# Design review: a minibinder against a bacterial SMI1/KNR4 family protein

Target sequence: MDFETFRKAIKKEKTEKPILFELEHDDIPTMKDVIAFHKQYQILLPEKYIQVLLNFGGGYFGYANIYSIDKDSYFFIFNHNPVKVENLLFIADNGCGDYYALRVDNNKCSDKIVFYEHESNTVQDTDFSDILEYLVKVGLHQQ

Starting binder, 64 residues: VTEEEREELIYDIRIVLRRLKRGKDRLSPEKVAKIFEKLKRAAKEYGLDDEMIEEIDRVEKKFQ

Predicted structure:
């Protein structure tokens, strides 16, 4: 999904379901904040994740959430790693102990979303090829 | 307003109430008050029953 298609879907849904967008979210980071995060934590977020943070911030997003890079935030991405799974970065949760994640290889995150299920302790592929698809399908309940 | 639309609003209100409770120690009282006002307005506009209104009020009292 491209970012402009995503932006239009968000604008439409905010009009139709405004109470879901009265949600707690972080302030909008700057590109300087993103660069500092990548340097400090030695990890490169996907471009589409960066675009979401720079335009909307982290936090609640419709029916979903997305973690943020603000270390002082409740939504800080490293505050939500209850289990260490090798080469995964947890980026969101379902509120029931399960997590959405990105695979990490040589400090670079994949675009494709995987799902960690805590009851089975398994990592499963998802149909979400990127974060924008995750936020539209889970956050906005759209196909 | 259909019954399906009322049930969807009830579902959404309960999500917002859970998120408010999780954020009790982080959210400003002013922001909390505005959100509760919007929830009650939406509930009344959709004709939700007194049980839903009472649920919203019970959660709001925890922030006072």
């Amino acid at each position: 999904m491209d970012f402009e298609t995503f932006r239009k879907a968000i604008k439409k849904e905010k009009t139709e379901k405004p109470i879901l967008f009265e949600l707690e979210h972080d302030d909008i980071p700057t590109m300087k904040d993103v660069i500092a995060f990548h340097k400090q934590y030695q990890i490169l977020l996907p471009e589409k994740y960066i675009q979401v943070l720079l335009n909307f911030g982290g936090g609640y997003f419709g029916y979903a959430n997305i973690y943020s890079i603000d270390k002082d935030s409740y939504f800080f991405i490293f505050n939500h790693n209850p289990v260490k799974v090798e080469n995964l970065l947890f980026i969101a949760d379902n509120g029931c102990g399960d997590y959405y994640a990105l695979r990490v290889d040589n400090n670079k995150c994949s675009d494709k979303i995987v799902f960690y299920e805590h009851e089975s302790n398994t990592v499963q592929d998802t149909d979400f090829s990127d974060i924008l698809e995750y936020l539209v399908k889970v956050g906005l309940h759209q196909q | 307003v259909t019954e399906e639309e009322r049930e969807e609003l009830i579902y959404d209100i309960r999500i917002v109430l859970r998120r408010l409770k999780r954020g009790k120690d982080r959210l400003s009282p002013e922001k909390v008050a505005k959100i509760f006002e919007k929830l009650k307005r939406a509930a009344k506009e959709y004709g939700l029953d007194d049980e839903m209104i009472e649920e919203i009020d019970r959660v709001e009292k925890k922030f006072q």

The site on this SMI1/KNR4 family protein combined two helical residues, Ile19 and Leu20, with loops bearing Leu23, three tyrosines (Tyr60, Tyr63, Tyr74) and the charged Lys17, Glu22 and Glu24. The starting binder met it mainly through helix 1, with further contacts from the following loop and helix 2.

All structures and binding outcomes here were predicted by computer, and none was measured. Each trial was compared with the incumbent, the best design up to that point.

## Trial 1: L9I/R19S

Under L9I/R19S, interaction with the target was predicted to be strongly disfavoured. In binder helix 1, Leu9 had only grazed target Ile19, whereas Arg19 had rested against target Leu23 and Tyr60 and hydrogen-bonded to the backbone of Gly62, Tyr63 and Ala64. Serine was probably too short to replace those bonds, though the variant gave no reliable pose to inspect.

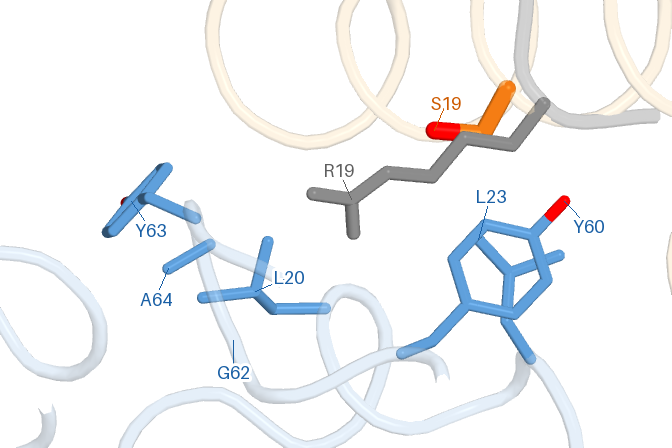
R19S beside target Tyr60, Gly62, Tyr63 and Ala64, with the old side chain gray, the new one orange and target residues blue. Dashes in these pictures mark polar contacts in a single prediction; a bond that most other predictions lack is treated as absent in the text.

## Trial 2: L9F/R19E

The L9F/R19E variant showed greatly reduced predicted binding and could not be placed with confidence. Glutamate reversed the charge at binder position 19 and offered no side-chain donor to the target's backbone carbonyls. That was a plausible cause, but the bulkier Phe9 may also have contributed.

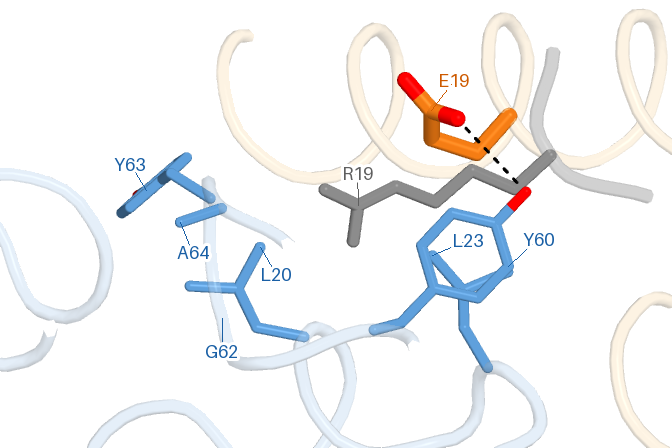
R19E beside target Tyr60, Gly62, Tyr63 and Ala64.

## Trial 3: R22L/R26Y

In the model, R22L/R26Y looked roughly binding-neutral. In the binder's loop, Tyr26 kept arginine's contact with target Tyr74 but gave up its salt bridge to Glu24. Binder position 22, in helix 1, only brushed the target with either side chain. The salt bridge appeared dispensable, and the starting design stayed.

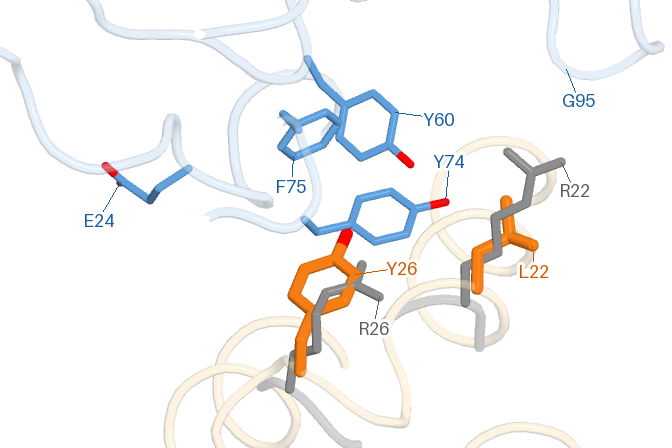
R22L/R26Y near target Glu24, Tyr60 and Tyr74.

## Trial 4: R19N/R26W

The binder received R19N/R26W, and the predicted outcome was a decline in binding. Asn19 still lay against target Leu23 and Tyr60 and made a backbone hydrogen bond with Tyr60, but the bonds to Gly62, Tyr63 and Ala64 were gone. Binder Trp26 spread over target Asp72, Ser73 and Tyr74 and lost the Glu24 salt bridge. The added packing apparently did not repay the missing polar contacts.

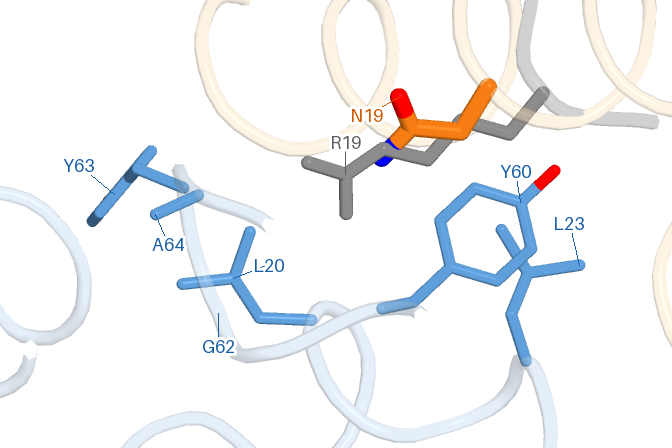
R19N beside target Leu23, Tyr60 and Gly62.

## Trial 5: I10T/K34R

When I10T/K34R was introduced, computed binding held about steady. Neither binder position 10 in helix 1 nor position 34 in helix 2 made lasting contact with the target, before or after. The pair was not kept.

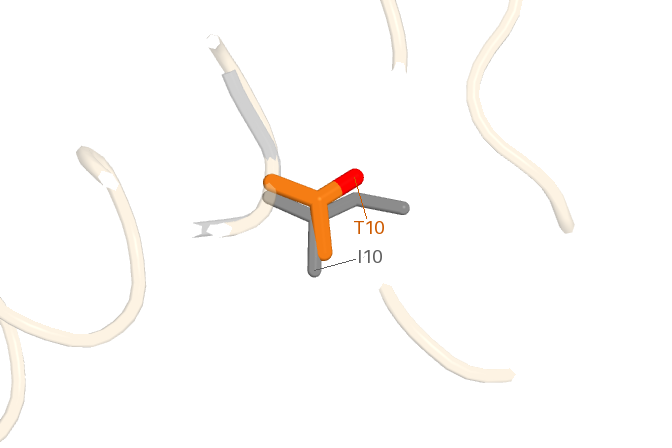
I10T, with no target residue near enough to draw.

## Trial 6: I35V

Taken alone, I35V was predicted to bind more tightly than the incumbent. In binder helix 2, Ile35 had only skimmed target Glu22, while Val35 settled against target Leu23, as did binder Leu27 and Lys31. Binder Arg19 left that leucine and traded its bond to the backbone of target Tyr63 for one to target Leu20. Removing one carbon probably let helix 2 sit more snugly. I35V was carried forward.

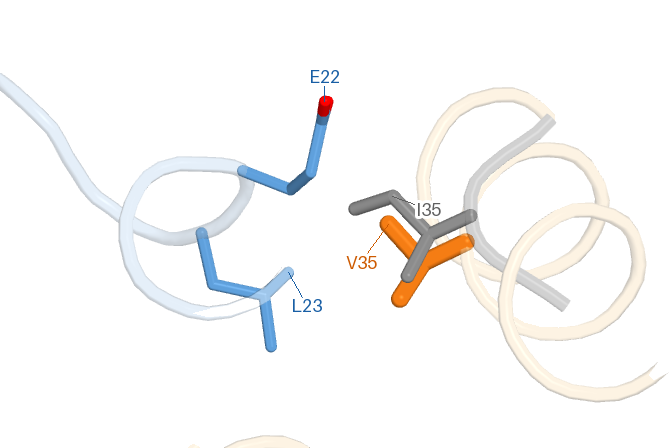
I35V beside target Glu22 and Leu23.

## Trial 7: E8L/K31R

Under E8L/K31R, the modelled interaction was disfavoured. In binder helix 1, uncharged Leu8 lost glutamate's salt bridge to target Lys17. In helix 2, Lys31 had touched target Leu23 and hydrogen-bonded to the backbone of Glu22, whereas Arg31 made only glancing contacts. Either loss could have explained the decline.

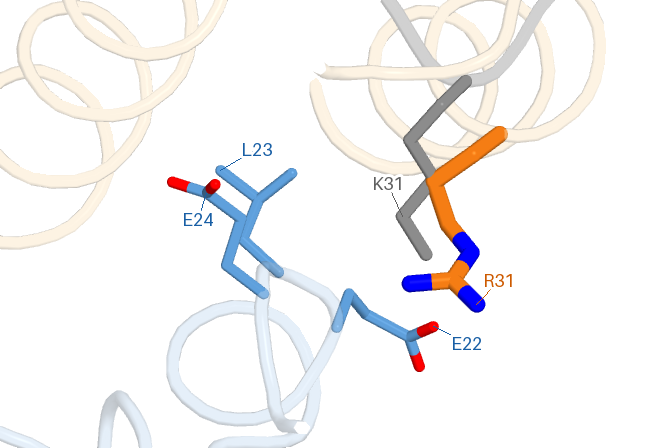
K31R near target Glu22, Leu23 and Glu24.

## Trial 8: R19Q/G23L/R26H/K38A

The R19Q/G23L/R26H/K38A variant showed improved predicted binding. Binder Gly23, late in helix 1, had hardly met the target, but leucine there nestled against target Tyr60, Tyr74 and Phe75. Binder Gln19 kept the Tyr60 contact and the bond to the Gly62 backbone, which an amide can donate without carrying a charge. Binder His26 and Ala38 still touched target Tyr74 and Glu22 respectively, although the salt bridges to Glu24 and Glu22 disappeared.

Elsewhere, binder Asp12 gained a salt bridge to target Lys17, and binder Arg22 came to rest on Tyr74. Covering the aromatic cluster was a likely benefit, but no mutation was isolated. All four entered the incumbent.

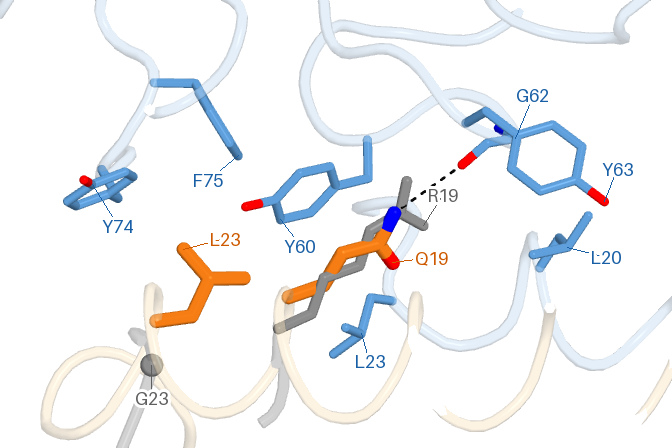
R19Q/G23L beside target Tyr60, Gly62, Tyr74 and Phe75.

## Trial 9: Y11S/D12L/V16M/L23T

In the model, Y11S/D12L/V16M/L23T hurt binding badly, leaving no dependable pose. All four helix 1 residues had been engaged: Tyr11 with target Tyr63, Val16 with target Leu20, and Leu23 with the aromatic cluster. Asp12 had paired with target Lys17 and hydrogen-bonded to Tyr63, neither of which a leucine side chain could do. The damage could not be assigned to one mutation.

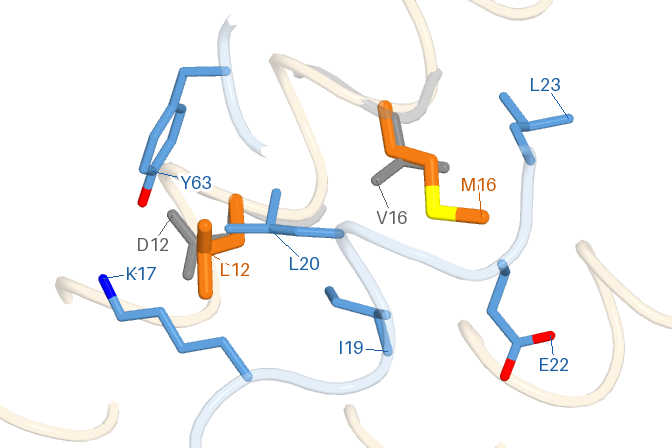
D12L/V16M, laid onto the earlier design's pose, near target Lys17, Ile19, Leu20 and Tyr63.

## Trial 10: L9A/R22H

The binder received L9A/R22H, and the predicted outcome was a steep decline. By this stage binder Arg22 lay against target Tyr74, hydrogen-bonded to it and formed a salt bridge with Asp93. The shorter, mostly neutral histidine made only a hydrogen bond to target Tyr60. Binder Ala9 also lost the contact that Leu9 now had with target Ile19, so helix 1 probably lost support in two places.

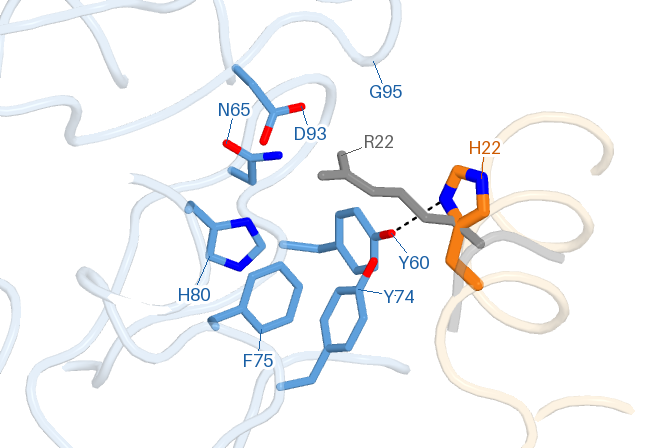
R22H near target Tyr60, Tyr74 and Asp93.

## Trial 11: K34R

When K34R was introduced by itself, expected binding stayed about level. Binder Lys34 had scarcely reached target Glu22, and arginine kept the charge without finding a stable partner. This agreed with trial 5, and the incumbent stood.

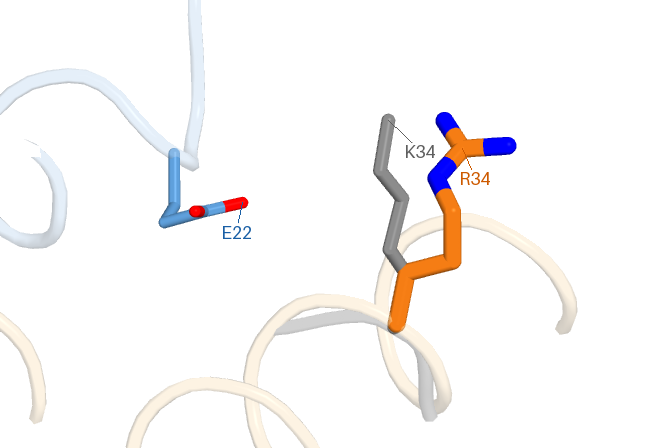
K34R near target Glu22.

## Trial 12: L23I

Taken alone, L23I was predicted to bind about as tightly as the incumbent. Binder Ile23 met the same target rings as leucine: Tyr60, Tyr74 and Phe75. The cluster seemed to accept either branching pattern in a hydrophobic side chain of this size. Leucine was retained.

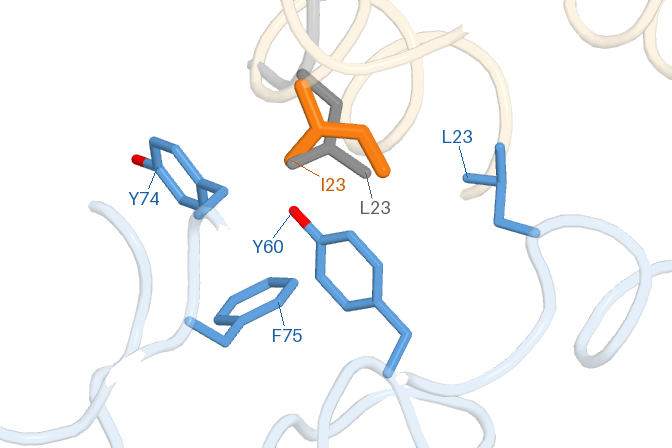
L23I beside target Tyr60, Tyr74 and Phe75.

## Trial 13: L39Y

Under L39Y, the computed interaction was strongly disfavoured. Tyrosine in binder helix 2 still touched target Ile19, as leucine had, but binder Asp12 lost contact with Ile19 and binder Leu27 with target Leu23. The larger, more polar ring may have disturbed how the helices sat, although these contact changes alone hardly explained so large a drop.

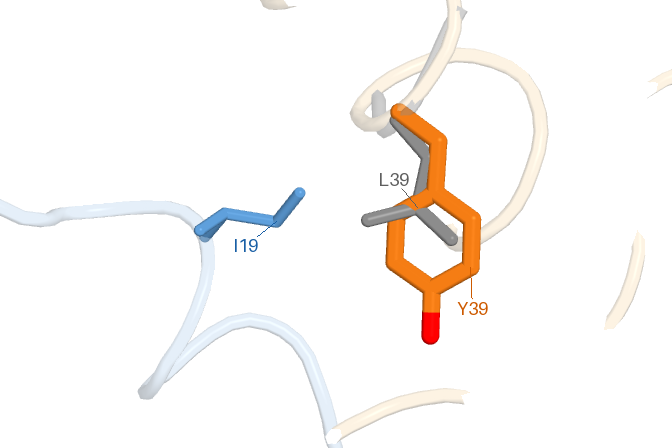
L39Y beside target Ile19.

## Trial 14: E8Y/Q19L/R22Y/V35K

The E8Y/Q19L/R22Y/V35K variant showed sharply reduced predicted binding, with no trustworthy placement. The mutations removed the binder's charged partners for target Lys17 and Asp93 and its donor to the Gly62 backbone. They also put a charge where binder Val35 had met target Glu22 and the hydrophobic Leu23. Any of these could have contributed.

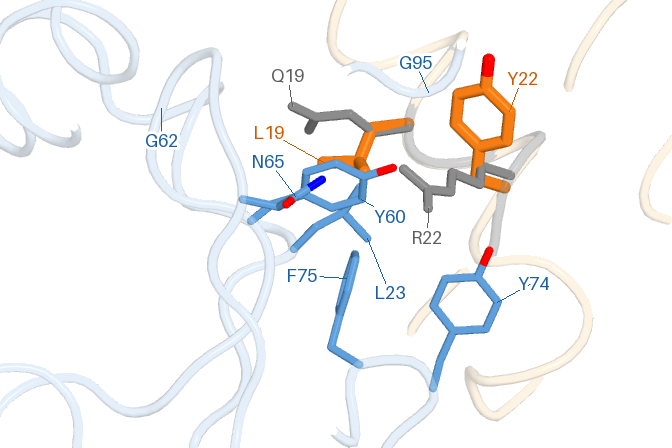
Q19L/R22Y, laid onto the earlier design's pose, near target Tyr60, Gly62 and Tyr74.

## Trial 15: E8F/V16A/Q19R/R22L

In the model, E8F/V16A/Q19R/R22L weakened binding severely. The restored binder Arg19 bonded to the backbone of target Leu20 and Gly62, but Phe8 lost target Lys17 and the small Ala16 no longer reached target Leu20. Binder Leu22 gave up the bonds to Tyr74 and Asp93. R22L had been tolerated in trial 3, perhaps because arginine had not yet formed those bonds.

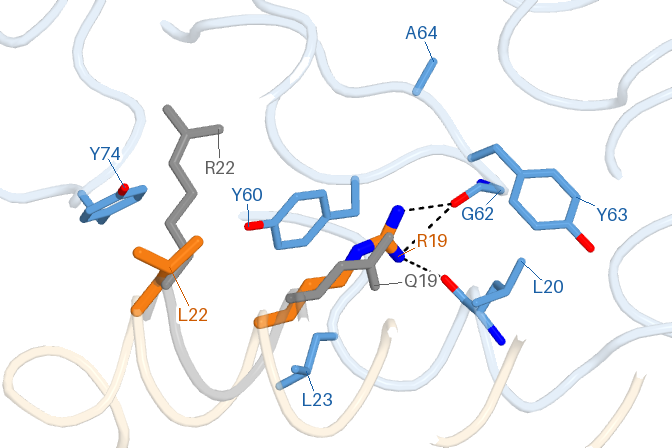
Q19R/R22L near target Leu20, Tyr60, Gly62 and Tyr74.

## Trial 16: L20M/K31M

The binder received L20M/K31M, and the predicted outcome was an improvement. In helix 1, Met20 preserved leucine's contact with target Leu23. In helix 2, Lys31 no longer had a steady partner, whereas Met31 lay against target Leu23 and Glu24. Binder Val16 also regained target Ile19. Flexible, nonpolar methionines plausibly enclosed target Leu23 better, though neither was tested alone. Both were kept.

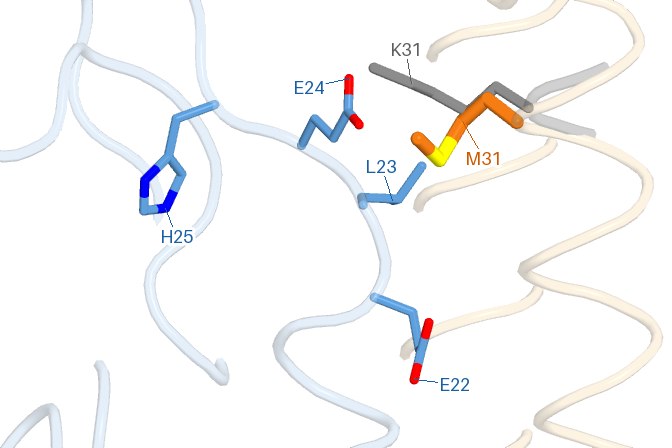
K31M beside target Glu22, Leu23, Glu24 and His25.

## The resulting design

The best design overall came from trial 16: VTEEEREELIYDIRIVLRQMKRLKDHLSPEMVAKVFEALKRAAKEYGLDDEMIEEIDRVEKKFQ

It carried R19Q/L20M/G23L/R26H/K31M/I35V/K38A. Its interface was modelled with confidence, and its predicted binding was far better than that of the starting design.

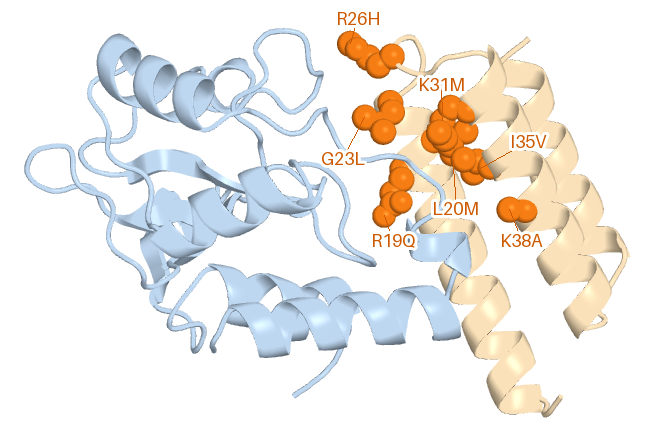
The whole final complex, with the target pale blue, the binder pale orange and side chains that differ from the start as orange spheres.

## What this target wants from a binder

The predictions favoured nonpolar cover over two patches. Target Tyr60, Tyr74 and Phe75 accepted leucine or isoleucine at binder position 23. Target Leu23 was surrounded by binder Met20, Leu23, Leu27, Met31 and Val35, with valine at 35 the only gain shown by a single mutation. Nearby, binder Val16 and Leu39 covered target Ile19, while binder Tyr11 and Ile15 covered Tyr63.

The favoured designs also kept specific polar contacts: acids at binder positions 8 and 12 for target Lys17, a long donor such as glutamine or arginine at 19 for the Gly62 backbone, and arginine at 22 for Tyr74 and Asp93. Salt bridges to target Glu22 and Glu24 appeared expendable, and the mutations at binder positions 10 and 34 offered nothing.

The predictions argued most directly against tyrosine at binder position 39. On the less certain evidence of combined mutations, they also discouraged short, acidic or nonpolar side chains at 19, and replacing the charged residues at 8, 12 or 22 once these had partners on the target.